# Antibody Fv variants against a response regulatory domain

The binder covers a patch of helices and loops on a response regulatory domain-containing protein, where aliphatic side chains and a tyrosine lie among acidic residues and exposed backbone.

Target sequence: MSQNKERPVVFVVEDGDGTRQLSCLVLESYGFTCRSAGSVEEALTLIDSDPRVDVLFSDIHFPGGLTGVDLALKTAYAPYNLPVLLTSGLAVEYVEEILPDGVAFLEKPYTPEQLLTAIRSVMAKRRVLATPGV

Starting Fv: VH: QVQLVQSGAEVKKPGASVKVSCKASGYTSTFYFVHWVRQAPGQGLEWMGHIMVLTGASKYAQNFQDRVTMTRDTSISTAYMELSRLRSDDTAVYYCARSDDKSPDFHIKYWGQGTTVTVSS VL: DIVMSQSPSSLSASVGDRVTITCKSSQSLYHENQQKNFLAWYQQKPGKSPKLLIYWADKLQSGVPDRFSGSGSGTDFTLTISSLQPEDFATYYCQQNLMKFTFGQGTKLEIK

Folding the sequences together gives this model.
Amino acid sequence: MSQNKERPVVFVVEDGDGTRQLSCLVLESYGFTCRSAGSVEEALTLIDSDPRVDVLFSDIHFPGGLTGVDLALKTAYAPYNLPVLLTSGLAVEYVEEILPDGVAFLEKPYTPEQLLTAIRSVMAKRRVLATPGV
Amino acid sequence: QVQLVQSGAEVKKPGASVKVSCKASGYTSTFYFVHWVRQAPGQGLEWMGHIMVLTGASKYAQNFQDRVTMTRDTSISTAYMELSRLRSDDTAVYYCARSDDKSPDFHIKYWGQGTTVTVSS
Amino acid sequence: DIVMSQSPSSLSASVGDRVTITCKSSQSLYHENQQKNFLAWYQQKPGKSPKLLIYWADKLQSGVPDRFSGSGSGTDFTLTISSLQPEDFATYYCQQNLMKFTFGQGTKLEIK
Repeated sequence: MSQNKERPVVFVVEDGDGTRQLSCLVLESYGFTCRSAGSVEEALTLIDSDPRVDVLFSDIHFPGGLTGVDLALKTAYAPYNLPVLLTSGLAVEYVEEILPDGVAFLEKPYTPEQLLTAIRSVMAKRRVLATPGV
Repeated sequence: QVQLVQSGAEVKKPGASVKVSCKASGYTSTFYFVHWVRQAPGQGLEWMGHIMVLTGASKYAQNFQDRVTMTRDTSISTAYMELSRLRSDDTAVYYCARSDDKSPDFHIKYWGQGTTVTVSS
Repeated sequence: DIVMSQSPSSLSASVGDRVTITCKSSQSLYHENQQKNFLAWYQQKPGKSPKLLIYWADKLQSGVPDRFSGSGSGTDFTLTISSLQPEDFATYYCQQNLMKFTFGQGTKLEIK
């Protein structure tokens, strides 16, 4: 029986309404609280107003705006120090060039169990980077 | 419509360096790779390396690792390839090319017009 | 590095012929998670930049005539032109993009 502490908060960033809702339902079935946004810009606004986030889970691609890589660059380091998991259909072999240091990646397609494992791994690997993001 | 326009032809002496530019138009995104591929007279295509425009991270082919530097300036949508310690066998057409940023394989989709670099005495 | 070998190095054919060009890689190009082969085909006409024809081994690029097709998996791949046209005179390259990028040495197609 796991601890009865508050459920960890996963913030999901996904532009597709149906996909976003489904991701939240899956995560909630695993014992997380889900918060979400449809864009990187919206996510940044919401996180600034309410910082209760334990993991940031985002697609890389969004129409007409900032990418999930931009989101990671803004949030994974001081002062935010958020654990970030990015997801994409892009091949993992290119991840070294795509991802900022310390940011995790989950290649699509993935199963609910793979998502859960990735989220838990990112949460367990908390490291505060002392270097400023600028 | 995506277009890549490269800087003009160069004539260099052995031992010099050359820097070729590649300006993208028709884009608003920076999430793509720019590749550099050369072709010596009468020869095939040779991949030299690439740079991820958003992050600035680069990866080079082994035989160019010591002599090539790839950079970019996102404010003017331009990528650069600099090849140093030129030899006569570096005489070639140098192409820049852009990947498809939505395909899982990042395959090369768009090509620049090519820049002729001639290295001679 | 992955080595790409094309054959033949050149061939001559008549308008209307069916033409095949083969490409072999030194290791499998099949990406298990993406369920795709990371192989592309390019056409280059004299004095021009290369042009993408086929990606993922068998997917036709938009705007490319459907007489072009790609097939194969793993280490063995084929480009087919079902009915050769005069404008198909060119050099053809296969290219892998699983680990860095490697081109085959090219196949020059000449029309009789």

All structures and binding effects here are computed predictions, not experimental measurements. Binder residues carry H: (heavy) or L: (light), target residues have no prefix, and numbering is sequential along each chain. Each mutant is compared with the parent sequence, the best design up to that point.

## 1. H:S103Y, L:Q34M, L:F38T

Together, H:S103Y, L:Q34M and L:F38T are expected to reduce affinity greatly. In the parent's CDR-L1, L:Gln34 hydrogen-bonds to the Gly89 backbone and L:Phe38 rests against Ala91, while H:Ser103 in CDR-H3 grazes Leu90. Methionine cannot donate that bond and threonine offers less surface, but the mutant cannot be placed reliably, so these explanations are tentative.

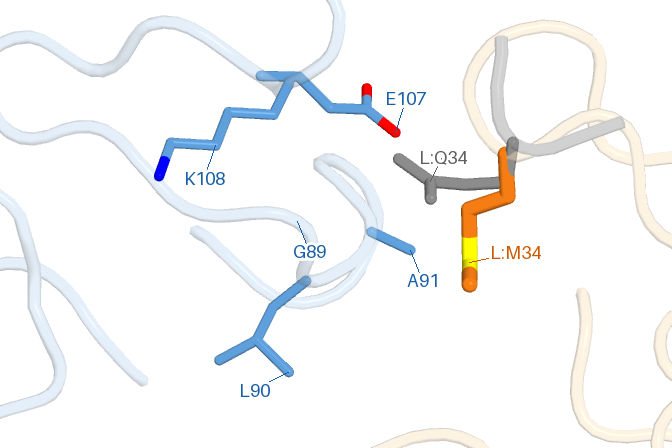
L:Q34M overlaid on the parent pose near Gly89 and Glu107, with the old side chain gray, the new one orange and target residues blue. The close-ups each come from a single predicted structure, whose polar contacts are dashed; some don't hold up in repeat predictions, and the text doesn't count them.

## 2. H:M52F, H:S103E, H:F106P

The mutant with H:M52F, H:S103E and H:F106P comes out behind in the prediction. H:Met52 in CDR-H2 originally lies against Glu97, and H:Phe106 in CDR-H3 spans Leu90, Tyr94 and Ile98. The new geometry is uncertain. A rigid ring may fit poorly at H:52, or added negative charge may suit this acidic surface badly.

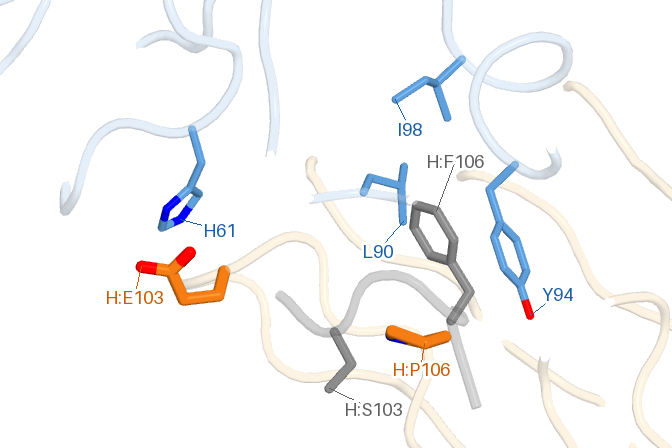
H:F106P and H:S103E with His61, Leu90, Tyr94 and Ile98.

## 3. H:F31Q

H:F31Q alone is expected to reduce affinity sharply. This CDR-H1 phenylalanine nestles among Ile60, His61, Thr67, Val69, Leu90 and Ile98. No dependable pose emerges with glutamine, which suggests that a flexible polar side chain cannot replace the ring in this largely hydrophobic site.

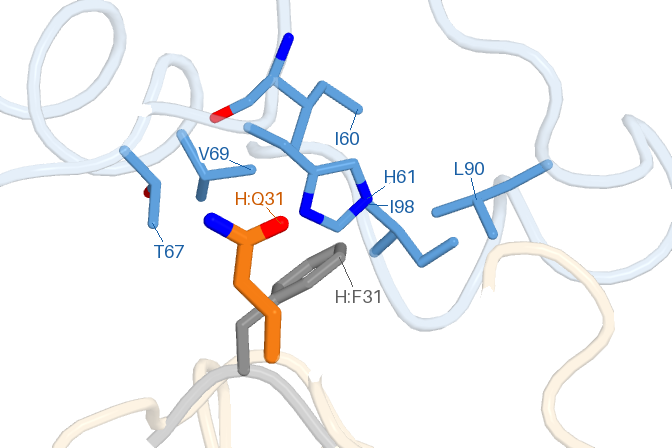
H:F31Q overlaid on the parent pose among Ile60, His61, Val69 and Ile98.

## 4. H:K59H, H:F106M, L:Q34L, L:K100N

Combining H:K59H, H:F106M, L:Q34L and L:K100N puts the mutant far behind in the prediction. H:Lys59 forms a salt bridge with Glu97 in the parent, whereas L:Lys100 has no lasting contact. Mostly neutral histidine probably forfeits the bridge, and leucine cannot reproduce the glutamine's bond to Gly89. With the pose unresolved, no single substitution can be blamed.

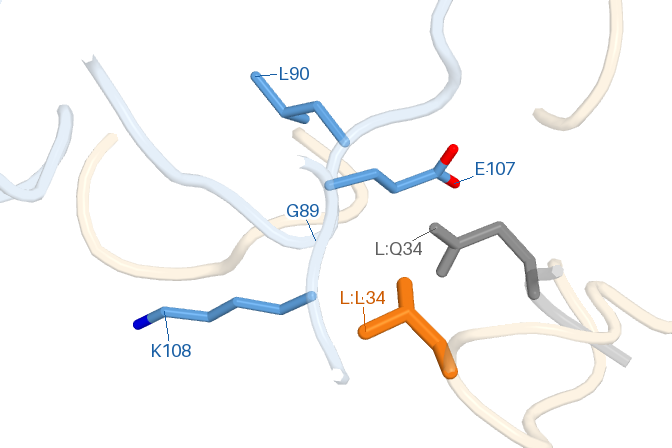
L:Q34L beside Gly89, Leu90, Glu107 and Lys108.

## 5. H:D101I, H:P104V, H:F106P, L:H31Y

H:D101I, H:P104V, H:F106P and L:H31Y leave predicted affinity about level, and none is carried forward. H:Ile101 keeps the backbone bond to His61 and adds packing against Leu90. L:Tyr31 trades a hydrogen bond to Glu93 for bonds to Glu107 and the Val92 backbone.

Losses may offset these gains: H:Val104 lacks the backbone bond with Ala91, H:Pro106 reaches only Tyr94, and H:Asp105 loses its backbone bond to that tyrosine.

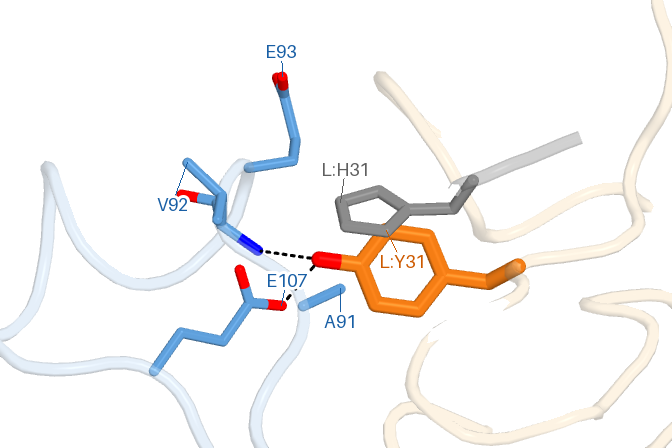
L:H31Y with Ala91, Val92, Glu93 and Glu107.

## 6. H:H50Y, H:T55Y, H:S103T

The set H:H50Y, H:T55Y and H:S103T is expected to reduce affinity. In the parent's CDR-H2, H:His50 hydrogen-bonds to Glu97, while H:Thr55 bonds to its backbone and touches Ile98. Two bulky tyrosines could crowd this arrangement, though there is no trustworthy pose to confirm it.

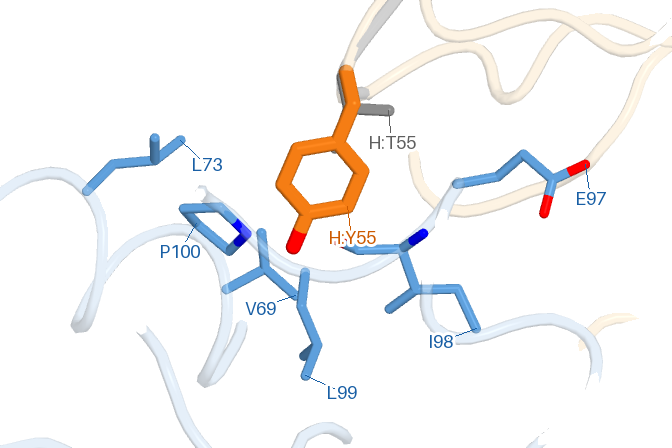
H:T55Y overlaid on the parent pose near Leu73, Glu97 and Ile98.

## 7. H:K102D, H:S103E, L:H31Y

With H:K102D, H:S103E and L:H31Y, the mutant comes out far behind in the prediction. Its placement is uncertain, and the two original CDR-H3 residues make little contact. Because L:H31Y is tolerated in mutant 5, the likelier cause is the strong shift toward negative charge near an acidic surface.

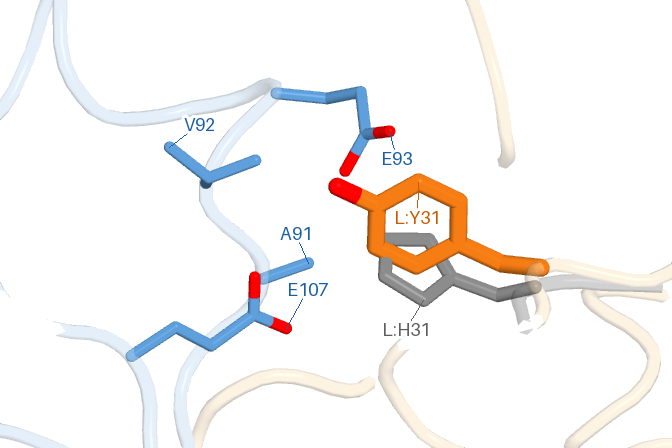
L:H31Y overlaid on the parent pose near Glu93 and Glu107.

## 8. H:F33Y, H:A57R, H:D105M, H:F106S

A large reduction in affinity is expected from H:F33Y, H:A57R, H:D105M and H:F106S. All four original residues meet the helix bearing Tyr94 and Glu97, with H:Phe33 touching both. Serine at H:106 removes hydrophobic surface, and a hydroxyl at H:33 may be hard to accommodate, but the model gives no firm pose to test either idea.

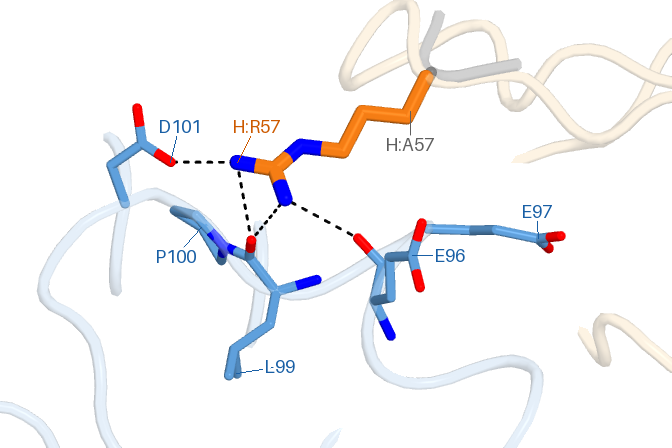
H:A57R near target residues Glu97, Leu99 and Asp101.

## 9. H:A57K, H:D101V, H:S103Y

H:A57K, H:D101V and H:S103Y are expected to enhance affinity, and all enter the parent sequence. H:Lys57 keeps alanine's contact with Glu97 and reaches further, bonding to the Leu99 backbone and forming a salt bridge with target Asp101. H:Val101 and H:Tyr103 only brush the target, and the backbone bonds from H:101 to His61 and H:Asp105 to Tyr94 disappear. Better charge complementarity is a plausible reason, although the lysine is not tested alone.

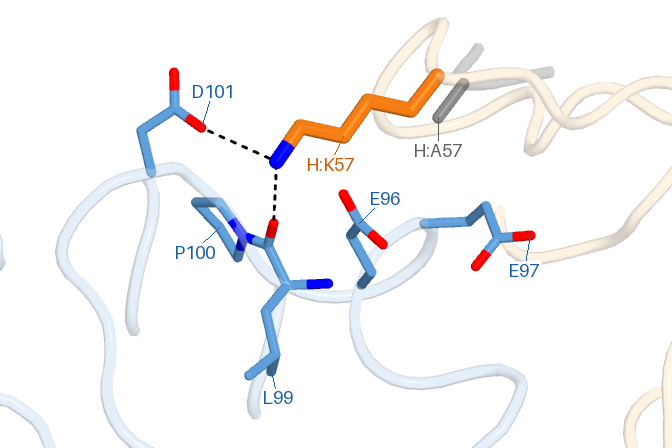
H:A57K near target residues Glu97, Leu99 and Asp101.

## 10. H:F106V

The single substitution H:F106V comes out ahead in the prediction and is kept. Valine retains Tyr94 but gives up Leu90 and Ile98, and H:His50 loses contact with Tyr94. Meanwhile, H:Val101 settles against Leu90 and H:Tyr103 against Gly89. The smaller side chain may let the rest of CDR-H3 fit more closely.

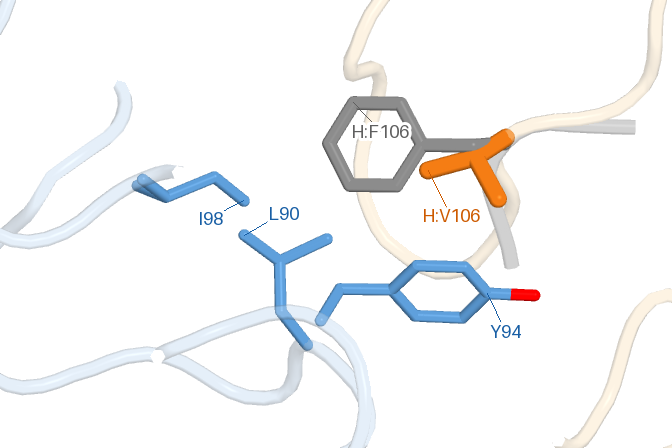
H:F106V with Leu90, Tyr94 and Ile98.

## 11. H:F31Y, H:K59H, L:L98I, L:F101L

H:F31Y, H:K59H, L:L98I and L:F101L are expected to reduce affinity substantially. H:His59 loses the lysine's salt bridges to Glu96 and Glu97, and L:Leu101 loses the ring's contact with Tyr94. H:Tyr31 gains a hydrogen bond to His61 but leaves Val69, while L:98 stays peripheral. The lost charge pairing is a reasonable suspect, consistent with mutant 4.

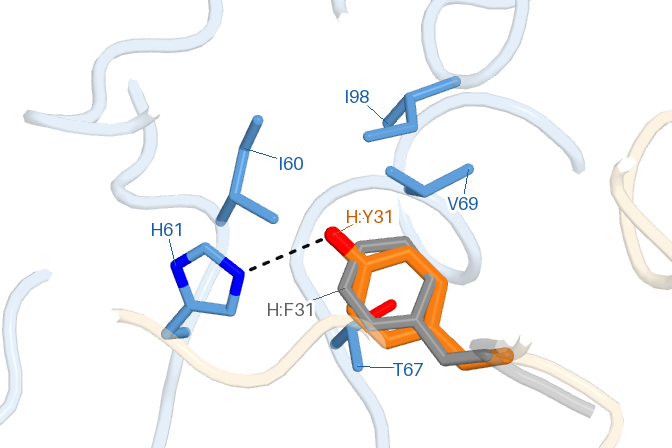
H:F31Y among Ile60, His61, Thr67, Val69 and Ile98.

## 12. H:M52R, H:K57M, H:Y103V

The prediction places the mutant with H:M52R, H:K57M and H:Y103V far behind. No reliable pose is available, but methionine cannot keep the salt bridge from H:Lys57 to target Asp101. Arginine also brings charge and length where H:Met52 meets Glu97 and Ile98, and valine may miss the contacts of H:Tyr103 with His61 and Gly89.

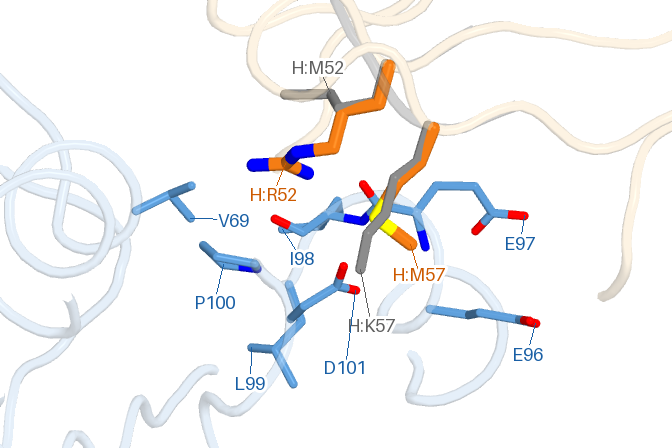
H:K57M and H:M52R overlaid on the parent pose near target residues Glu97, Ile98 and Asp101.

## 13. H:Y103D, L:L98P, L:M99N, L:F101H

Together, H:Y103D, L:L98P, L:M99N and L:F101H are expected to enhance affinity, and this mutant becomes the parent sequence. Where tyrosine offers only packing, H:Asp103 hydrogen-bonds to Ser88 and the Gly89 backbone. In CDR-L3, L:Pro98 rests on Glu93, L:Asn99 has no stable contact and L:His101 only skims Tyr94.

Further bonds link H:Pro104 to Ala91, H:Asp105 to Tyr94 and L:Gln34 to Glu107. This network appears to outweigh some lost packing and the lost bridge from H:Lys59 to Glu96.

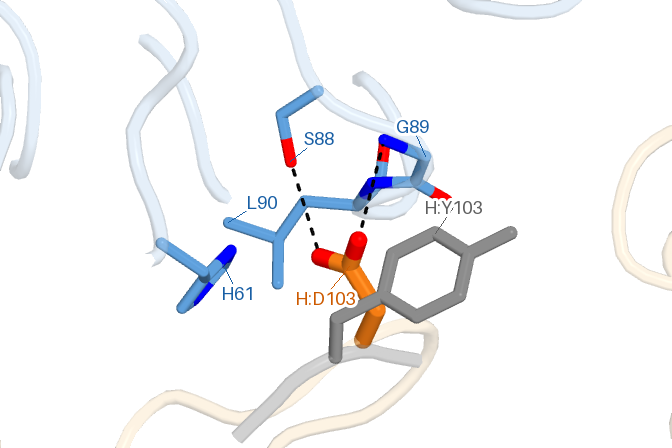
H:Y103D with His61, Ser88, Gly89 and Leu90.

## 14. H:V101H, H:D103L, L:P98L

The mutant carrying H:V101H, H:D103L and L:P98L comes out behind in the prediction. H:Leu103 touches Leu90 but cannot bond to Ser88 or Gly89. H:His101 loses valine's contacts with Leu90 and Ile98, and L:Leu98 only grazes Glu93 and Tyr94. The three further bonds gained in mutant 13 also vanish, and the packing that returns elsewhere seems insufficient to compensate.

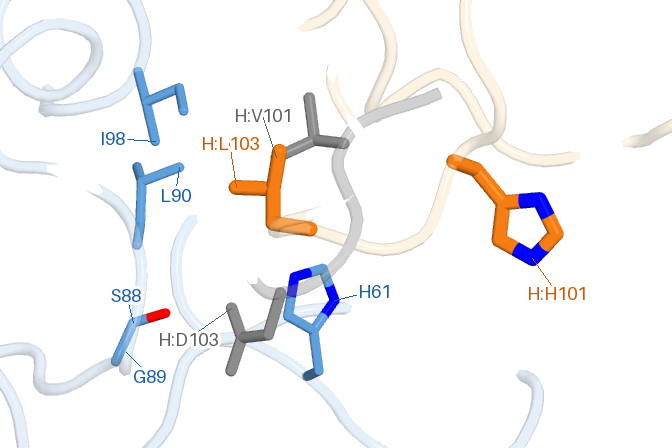
H:D103L and H:V101H with His61, Ser88, Gly89 and Leu90.

## 15. H:M52H, H:L54Q, H:S58K, L:N33H

H:M52H, H:L54Q, H:S58K and L:N33H are expected to reduce affinity markedly. H:His52 keeps Ile98 but loses Glu97, H:Gln54 hydrogen-bonds to Asp70, and H:Lys58 finds no steady partner. L:His33 exchanges a bond to Glu107 for packing and a bond to the Lys108 backbone. These contacts do not explain so large a drop, though placing polar groups against Val69, Leu73 and Ile98 may be costly.

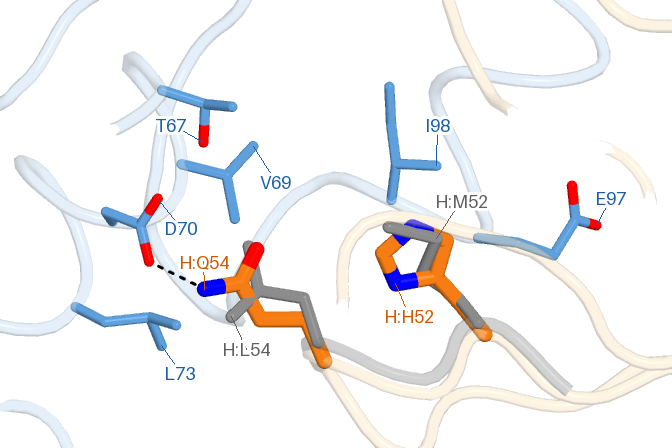
H:L54Q and H:M52H with Val69, Asp70, Leu73, Glu97 and Ile98.

## The resulting design and what the target favors

Mutant 13 is the best overall, far ahead of the start in the prediction. Relative to the start it carries H:A57K, H:D101V, H:S103D, H:F106V, L:L98P, L:M99N and L:F101H.

Final Fv: VH: QVQLVQSGAEVKKPGASVKVSCKASGYTSTFYFVHWVRQAPGQGLEWMGHIMVLTGKSKYAQNFQDRVTMTRDTSISTAYMELSRLRSDDTAVYYCARSDVKDPDVHIKYWGQGTTVTVSS VL: DIVMSQSPSSLSASVGDRVTITCKSSQSLYHENQQKNFLAWYQQKPGKSPKLLIYWADKLQSGVPDRFSGSGSGTDFTLTISSLQPEDFATYYCQQNPNKHTFGQGTKLEIK

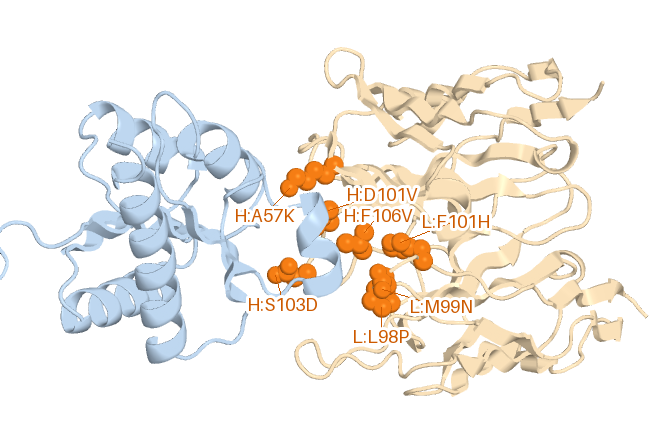
The final complex, with the target pale blue, the binder pale orange and side chains that differ from the start as orange spheres.

The predictions favor phenylalanine at H:31, against Ile60, Thr67, Val69 and Ile98, and the compact valine at H:106, against Tyr94. Only these two preferences rest on single substitutions; the others are inferred from combinations.

In CDR-H2, the favored pattern pairs lysines at H:57 and H:59 with target Asp101 and Glu97, keeps H:His50 and H:Thr55 bonded to Glu97, and leaves H:52 and H:54 hydrophobic. In CDR-H3, it places an aliphatic residue at H:101 beside Leu90 and a short hydrogen-bond acceptor, aspartate, at H:103 beside Ser88 and Gly89. The light chain contributes amides at L:33 and L:34 for Glu107 and Gly89.

The predictions disfavor replacing the H:31 ring with glutamine, removing either CDR-H2 lysine, crowding Glu97 with larger rings, and adding acidic residues that have no hydrogen-bond partner.